Biochemist: The target is a DUF7660 domain-containing protein from Actinomycetota, possibly just one domain of it: MNMIESARRVTDRESLVEFVREMRDDLNSGDGSWENPTLERFLDALAAWCSESSAAEVVAPSWTLVAEMLGAASLYE

The starting binder is an antibody Fv, numbered sequentially along each chain: VH: EVQLVESGGGLVQPGGSLRLSCAASGFTFSSYAMSWVRQAPGKGLEWVSVISISGYTNYADSVKGRFTISRHNSKNTLYLQMNSLRAEDTAVYYCARGLSRRAVWGQGTTVTVSS VL: DIVMTQSPSFLSASVGDRVTITCRASQGILDGFLAWYQQKPGKAPKLLIYAASRLQSGVPSRFSGSGSGTEFTLTISSLQPEDFATYYCQQLGSYGILTFGQGTKLEIK

In silico complex, binder last:
């Protein structure tokens, strides 16, 4: 799946749920481009992304920003 | 110290083949995506191919069907098999580890495709 | 596919000058996947800035990056003799594709 483009289409709670389920299916297909396919690596990448990306420096994230954080965590090192 | 060392470059005729190697040391090779990036003489950087930790591969359109990226994790080695070479494939080929902040580059190996 | 376009492609400047190089993406990208590289003749590219604005370890503080969405800048606040090089922006897209700008050659005036 195109992780970043799919994340950007998320605008509400329902579309976030759909996106996260698509992420799971993409991971389970075994032929995706995930850099961080284990829970430990994914959580580490999520923390690093939120710490290092200036877009994450907000008081309250939008649904779109949450999806972008999750999508980026699959790839960010 | 993290190091990437490319080898296998040389002079080859159009239509010929070469296999590039990239020897990795100083890190857990199997834990990183690896890429090839090339640079033609006097030109900019051009992405060629990537291989993920799960073995997913992707290629620039200009090399798709002619080049094959692969890795041998127990040998800490990345490969690029180049077939049906053309003059426009003439470049320095860099091996690169990782993405974003953890990126590391080798010093490159030169491929010249000429009659 | 995302196209990264740098401006200017060529820049002539003097030691001590403030220099700004712009990178424009054909569509919005995440700032966390935007990097700047310096390359000197015969050498591999060297990472300067990652995540659009984060300074890589060992890089002088005269280098800074900013931007989001489709427009990003690299700034050198006071140009030094060792800063004459070619500069590239680079982004990471989905599917592991790296996209580079065409480069900006910075030369001594």
């Amino acid at each position: 799946m195109n992780m970043i483009e799919s994340a950007r289409r998320v605008t509400d709670r329902e579309s976030l749920v759909e996106f996260v389920r698509e992420m799971r299916d993409d991971l389970n297909s075994g032929d995706g481009s995930w850099e961080n396919p284990t829970l430990e690596r994914f959580l580490d990448a999520l923390a690093a992304w939120c710490s290092e990306s200036s877009a994450a420096e907000v008081v309250a994230p939008s649904w779109t920003l949450v999806a972008e954080m999750l999508g980026a965590a699959s790839l960010y090192e | 110290e993290v190091q990437l060392v490319e080898s296998g470059g040389g002079l080859v005729q159009p239509g010929g083949s070469l296999r590039l190697s990239c020897a990795a040391s100083g890190f857990t090779f199997s834990s990183y995506a690896m890429s090839w990036v090339r640079q033609a003489p006097g030109k900019g950087l051009e992405w060629v191919s990537v291989i993920s930790i799960s073995g997913y591969t992707n290629y620039a359109d200009s090399v798709k069907g002619r080049f094959t990226i692969s890795r041998h994790n127990s040998k800490n080695t990345l490969y690029l098999q180049m077939n049906s070479l053309r003059a426009e494939d003439t470049a320095v080929y860099y091996c690169a580890r990782g993405l974003s902040r953890r990126a590391v580059w080798g010093q490159g190996t030169t491929v010249t495709v000429s009659s | 596919d995302i196209v990264m376009t740098q401006s200017p492609s060529f820049l002539s400047a003097s030691v001590g000058d403030r220099v700004t190089i712009t990178c424009r993406a054909s569509q919005g990208i995440l700032d966390g996947f935007l990097a700047w590289y310096q390359q000197k003749p015969g050498k591999a590219p060297k990472l300067l800035i990652y995540a659009a604005s984060r300074l890589q370890s060992g890089v002088p503080s005269r280098f800074s990056g900013s931007g989001s969405g489709t427009e990003f800048t690299l700034t050198i606040s006071s140009l030094q003799p060792e800063d004459f090089a070619t500069y590239y922006c680079q982004q990471l897209g989905s599917y592991g594709i790296l996209t580079f700008g065409q480069g900006t050659k910075l030369e001594i005036k």

Where is the site?

Structural biologist: It spans helical target residues, including I4, W49, E52 and L75, and loop residues such as E35, Y76 and E77. All structures and outcomes here are computed predictions, unverified by measurement.

Biochemist: Does combining VL D31N, R54K and Y95N favour binding?

Structural biologist: It is predicted to disfavour binding. VL position 31 loses hydrogen bonds to target S53 and S54, the shorter lysine loses the salt bridge to target E57, and position 95 largely releases target M1 and N2. Any of these could matter.

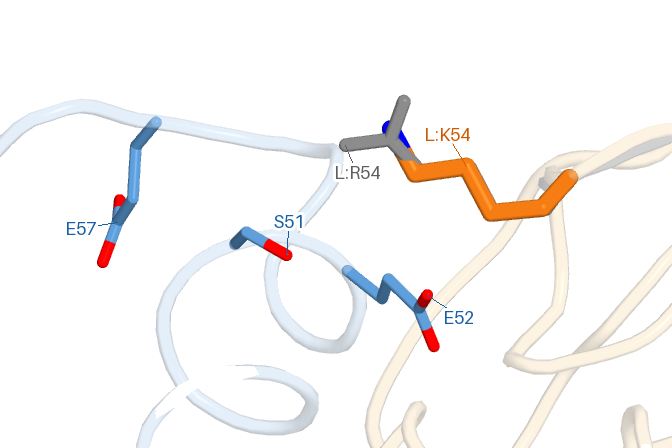
VL R54K beside target S51, E52 and E57, with the old side chain gray, the new orange and target residues blue. These views use one predicted model apiece and draw its polar contacts as dashes; the text follows the consensus of the predictions, so the two can differ.

Biochemist: Do VL G28N and G32S enhance binding?

Structural biologist: No, they reduce predicted binding. Beforehand, VL G28 hydrogen-bonds to target R8 through its backbone, and VL G32 grazes target W49, S53 and Y76. The candidate cannot be placed reliably, so contacts offer no explanation.

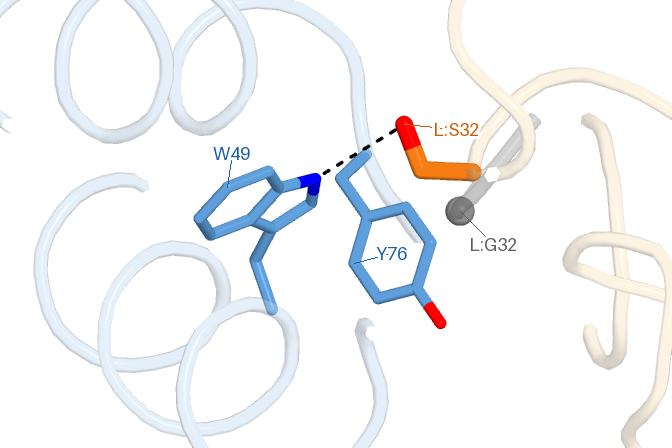
VL G32S beside target W49 and Y76.

Biochemist: Do VL G28N and Y50R make the binder stickier?

Structural biologist: Yes, it is predicted to be stickier, and becomes the current lead. Where tyrosine only brushed target E52, the framework arginine lies against it and forms a salt bridge. VH R101 switches its own bridge from target E52 to D44, while VL N28 keeps the backbone bond. Better charge pairing plausibly helps.

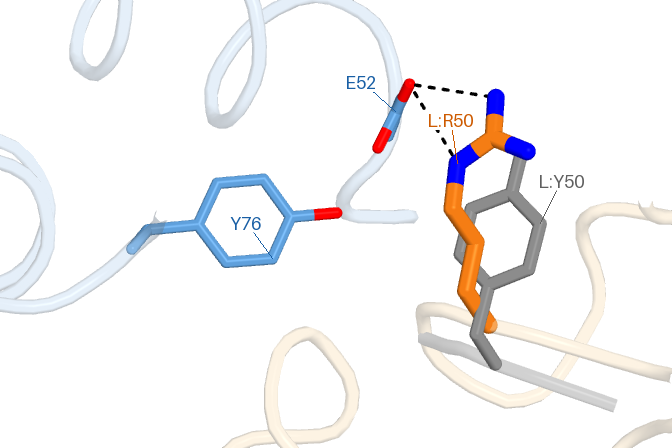
VL Y50R beside target E52 and Y76.

Biochemist: Is the candidate with VL N28G and I29V predicted to bind more strongly?

Structural biologist: No, it appears comparable, so the current lead stays. VL position 28 bonds to target R8 through its backbone, which needs no side chain, and either residue at 29 merely grazes that arginine.

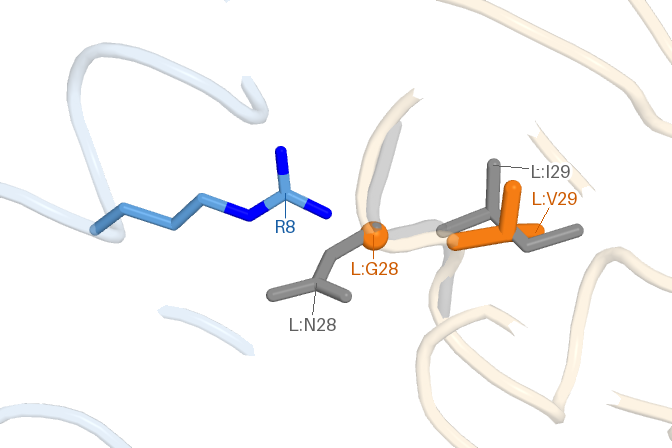
VL N28G and I29V beside target R8.

Biochemist: With VH Y56L and S100T, is affinity gained or lost?

Structural biologist: Neither; predicted affinity is conserved, and neither mutation is kept. Leucine still covers target D31 and G32, though not S33. Threonine, like serine, rests on target Y76 and hydrogen-bonds to the E77 backbone.

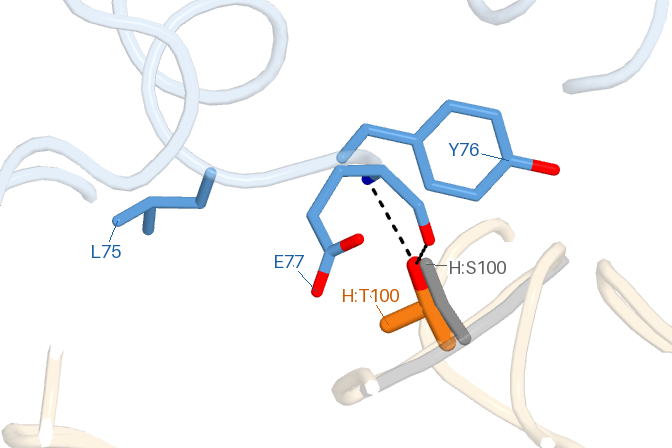
VH S100T beside target L75, Y76 and E77.

Biochemist: Does VH I53V with VL R50Y favour binding?

Structural biologist: The pair is predicted to disfavour it. Valine preserves the contact with target P37, but tyrosine gives up the salt bridge to target E52, and VH S100 and R101 slip off target Y76. This again suggests that VL R50 is useful.

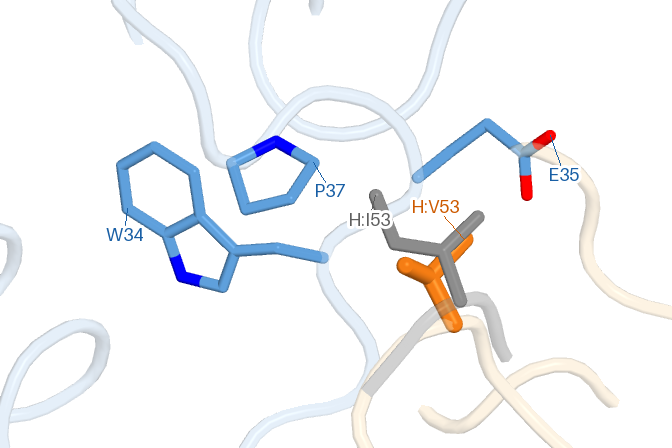
VH I53V beside target W34, E35 and P37.

Biochemist: Do VH Y56H and VL R54K enhance binding?

Structural biologist: No, modelled binding is essentially unaltered, and the current lead stands. Histidine trades contact with target S33 for a hydrogen bond to the target G30 backbone. Lysine stays against target E52 but loses arginine's hydrogen bonds and its bridge to target E57. The effects may be small or may cancel.

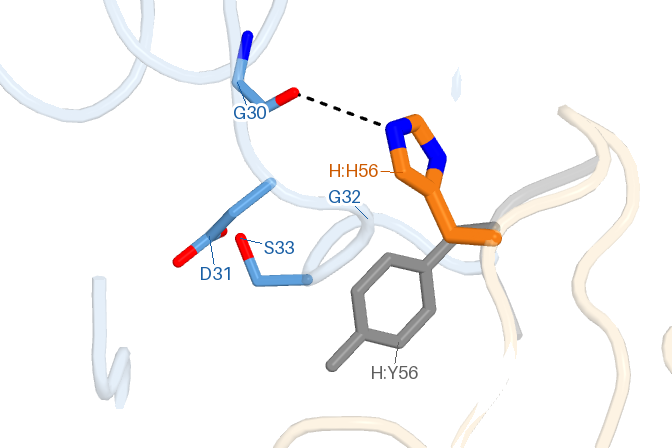
VH Y56H beside target G30, D31, G32 and S33.

Biochemist: Is the binder stickier with VL L30F, G32R and S94G?

Structural biologist: No, it is predicted to be about equally sticky, so none is kept. Phenylalanine retains leucine's partners, and arginine reaches target W49, E52, S53 and Y76. Glycine loses hydrogen bonds to target N2 and I4, perhaps offsetting that gain.

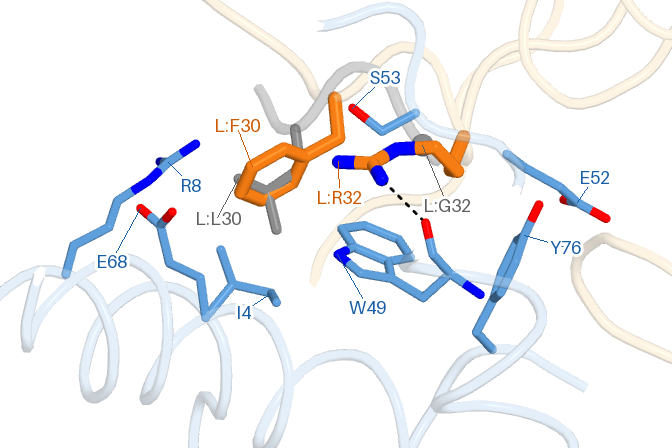
VL L30F and G32R beside target I4, W49, E52, S53, E68 and Y76.

Biochemist: Is the candidate with VL N28G and G96N expected to bind more strongly?

Structural biologist: Yes, it is predicted to bind far more strongly, and becomes the current lead. VL G96 had no stable contact, whereas asparagine's amide can donate hydrogen bonds, and N96 bonds to target E35 and the S33 backbone. It is the likelier contributor, since VL position 28 keeps the same backbone bond.

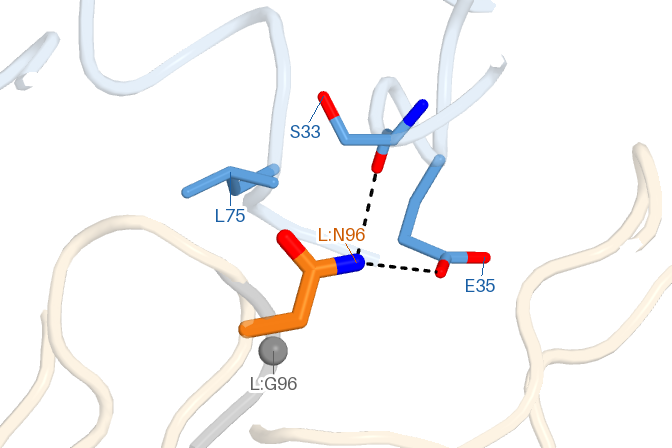
VL G96N beside target S33, E35 and L75.

Biochemist: Do VH S54R and Y56D with VL F33W gain or lose affinity?

Structural biologist: They lose a great deal of predicted affinity. Arginine shifts from target G32 to L27 and G30. Aspartate keeps only target D31, a like charge, and both the bulkier tryptophan and VL L30 lose target I4. Repulsion and disturbed packing may both contribute.

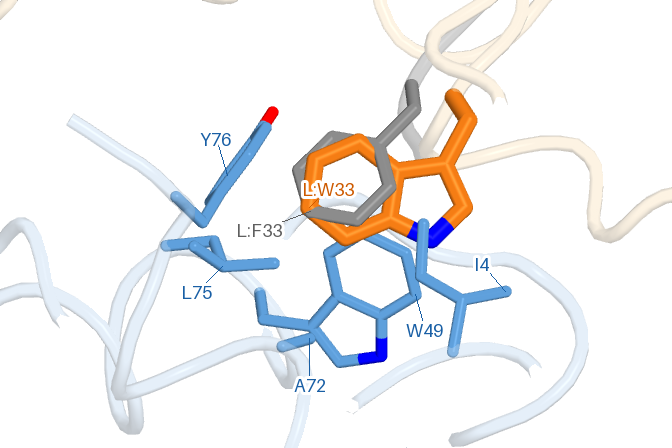
VL F33W beside target I4, W49, A72, L75 and Y76.

Biochemist: Do VH G98V and VL L30Y favour binding?

Structural biologist: They strongly disfavour it in the prediction. Tyrosine keeps leucine's partners, reaches target R8 and hydrogen-bonds to target E68. However, valine makes no lasting contact, and neighbouring VH L99 and S100 lose hydrogen bonds to target E77, suggesting a displaced loop.

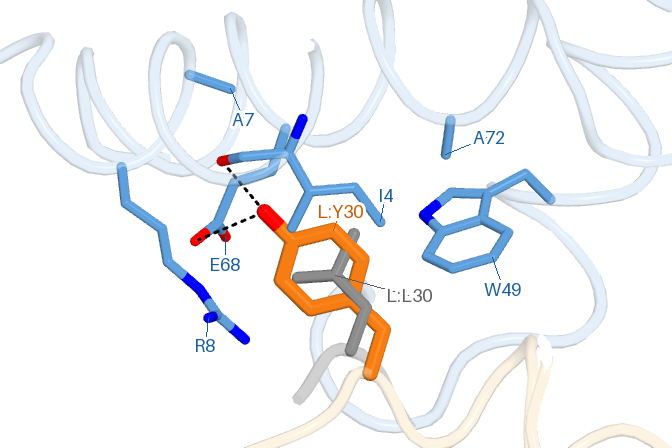
VL L30Y beside target I4, R8, W49 and E68.

Biochemist: Do VH S31D and Y32N with VL Y95K enhance binding?

Structural biologist: Yes, they enhance predicted binding, making this the current lead. VL position 95 leaves target M1 and N2 for a salt bridge with target D31, while the mutated VH positions keep their contacts. VH R102 also switches its bridge from target D44 to E77, and VL L92 meets target L75. Charge pairing may help, but no mutation is isolated.

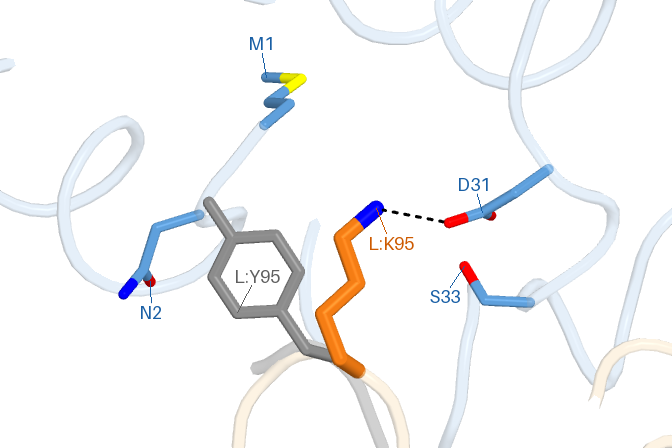
VL Y95K beside target M1, N2, D31 and S33.

Biochemist: Do VH L99F and VL L30Y make it stickier?

Structural biologist: No, it is predicted to be much less sticky. Phenylalanine loses leucine's packing against target E35 and its backbone bond to target E77. Tyrosine adds hydrogen bonds to target R8 and E68, but whether it helps or harms by itself is unresolved.

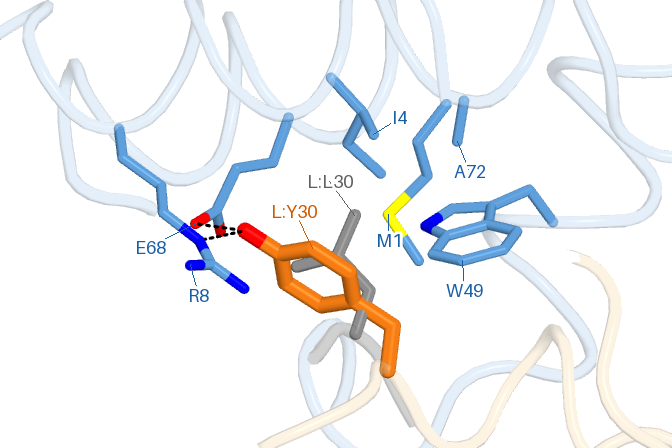
VL L30Y beside target I4, R8, W49 and E68.

Biochemist: Is the candidate with VH R102F and VL L30M predicted to bind more strongly?

Structural biologist: No, its predicted binding is far weaker. Phenylalanine cannot replace arginine's salt bridge to target E77, and methionine replaces a leucine seated against target I4, W49 and E68. No dependable arrangement emerges, so the new contacts are unknown.

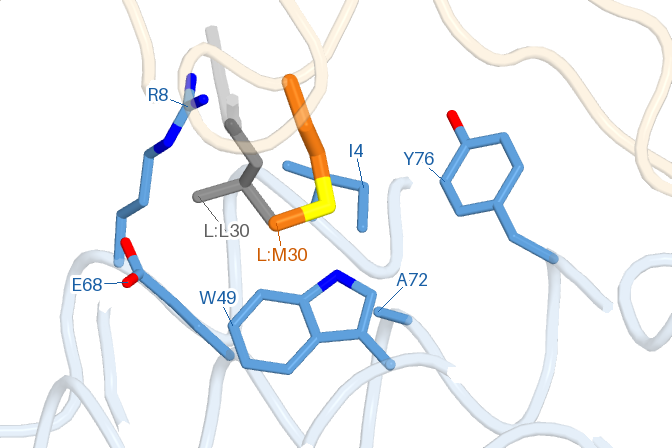
VL L30M beside target I4, W49 and E68.

Biochemist: Is affinity gained or lost with VH Y56A and R101L plus VL L92D?

Structural biologist: Computed affinity falls sharply. The original residues cover target D31 to S33, Y76 and E77, and L75, respectively. Removing an aromatic ring or putting charge against leucine could be costly, but the complex is too uncertain to tell.

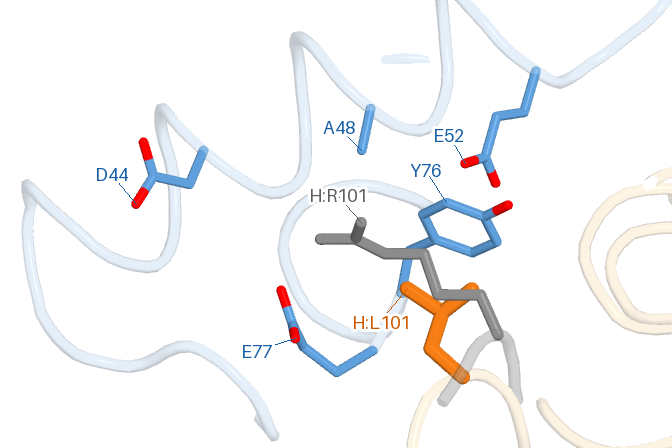
VH R101L beside target D44, E52, Y76 and E77.

Biochemist: Do VH L99P and VL D31S favour binding?

Structural biologist: They are predicted to disfavour it heavily. Proline, which constrains the backbone and lacks an amide hydrogen, loses leucine's hold on target E35 and E77. VH S100 and R102 lose their bonds to target E77 too. Serine bonds to the target S53 backbone but releases target S54 and A55.

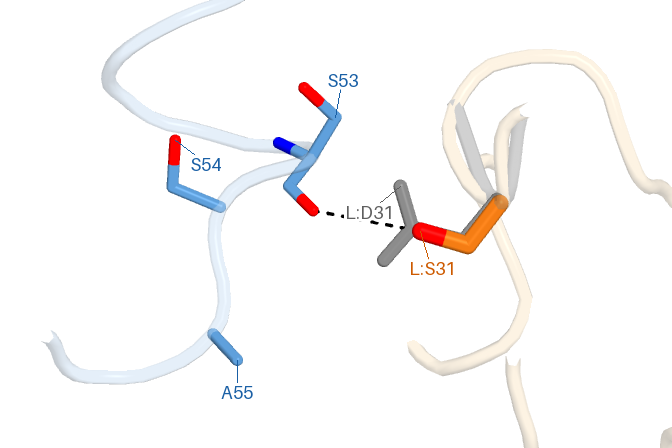
VL D31S beside target S53, S54 and A55.

Biochemist: Which design is best overall?

Structural biologist: The one carrying VH S31D and Y32N with VL Y50R, Y95K and G96N. Its interface is confidently modelled, and its predicted binding is far better than at the start: VH: EVQLVESGGGLVQPGGSLRLSCAASGFTFSDNAMSWVRQAPGKGLEWVSVISISGYTNYADSVKGRFTISRHNSKNTLYLQMNSLRAEDTAVYYCARGLSRRAVWGQGTTVTVSS VL: DIVMTQSPSFLSASVGDRVTITCRASQGILDGFLAWYQQKPGKAPKLLIRAASRLQSGVPSRFSGSGSGTEFTLTISSLQPEDFATYYCQQLGSKNILTFGQGTKLEIK

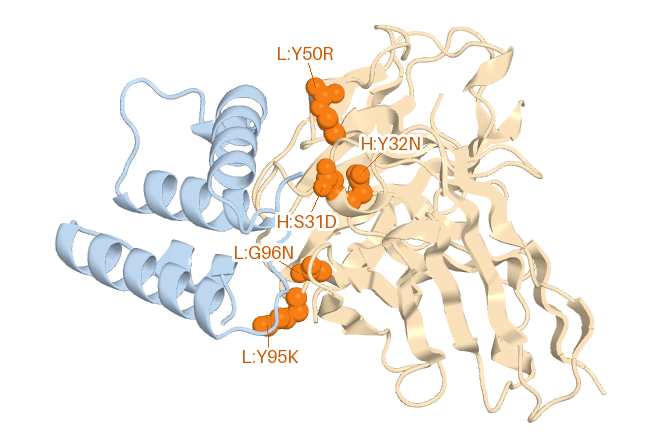
The final complex, with the target pale blue, the binder pale orange and side chains that differ from the start as orange spheres.

Biochemist: So what does this target want from a binder?

Structural biologist: The predictions favour positive side chains facing its acids: VL R50 at target E52, VL K95 at target D31, and VH R102 at target E77. They also favour a hydrogen-bonding amide, VL N96, at target S33 and E35. Hydrophobic VL L30 and F33 cover the patch around target I4 and W49, while VH L99 to R102 hold target Y76 and E77.

VL position 28 accepts glycine or asparagine, and VH position 56 appears to tolerate leucine or histidine. The predictions argue against disturbing VH G98, L99 or R102, enlarging VL F33, or placing acids against target D31 or L75, although each warning comes from combined mutations. Extra contacts in one place need not repay losses in another.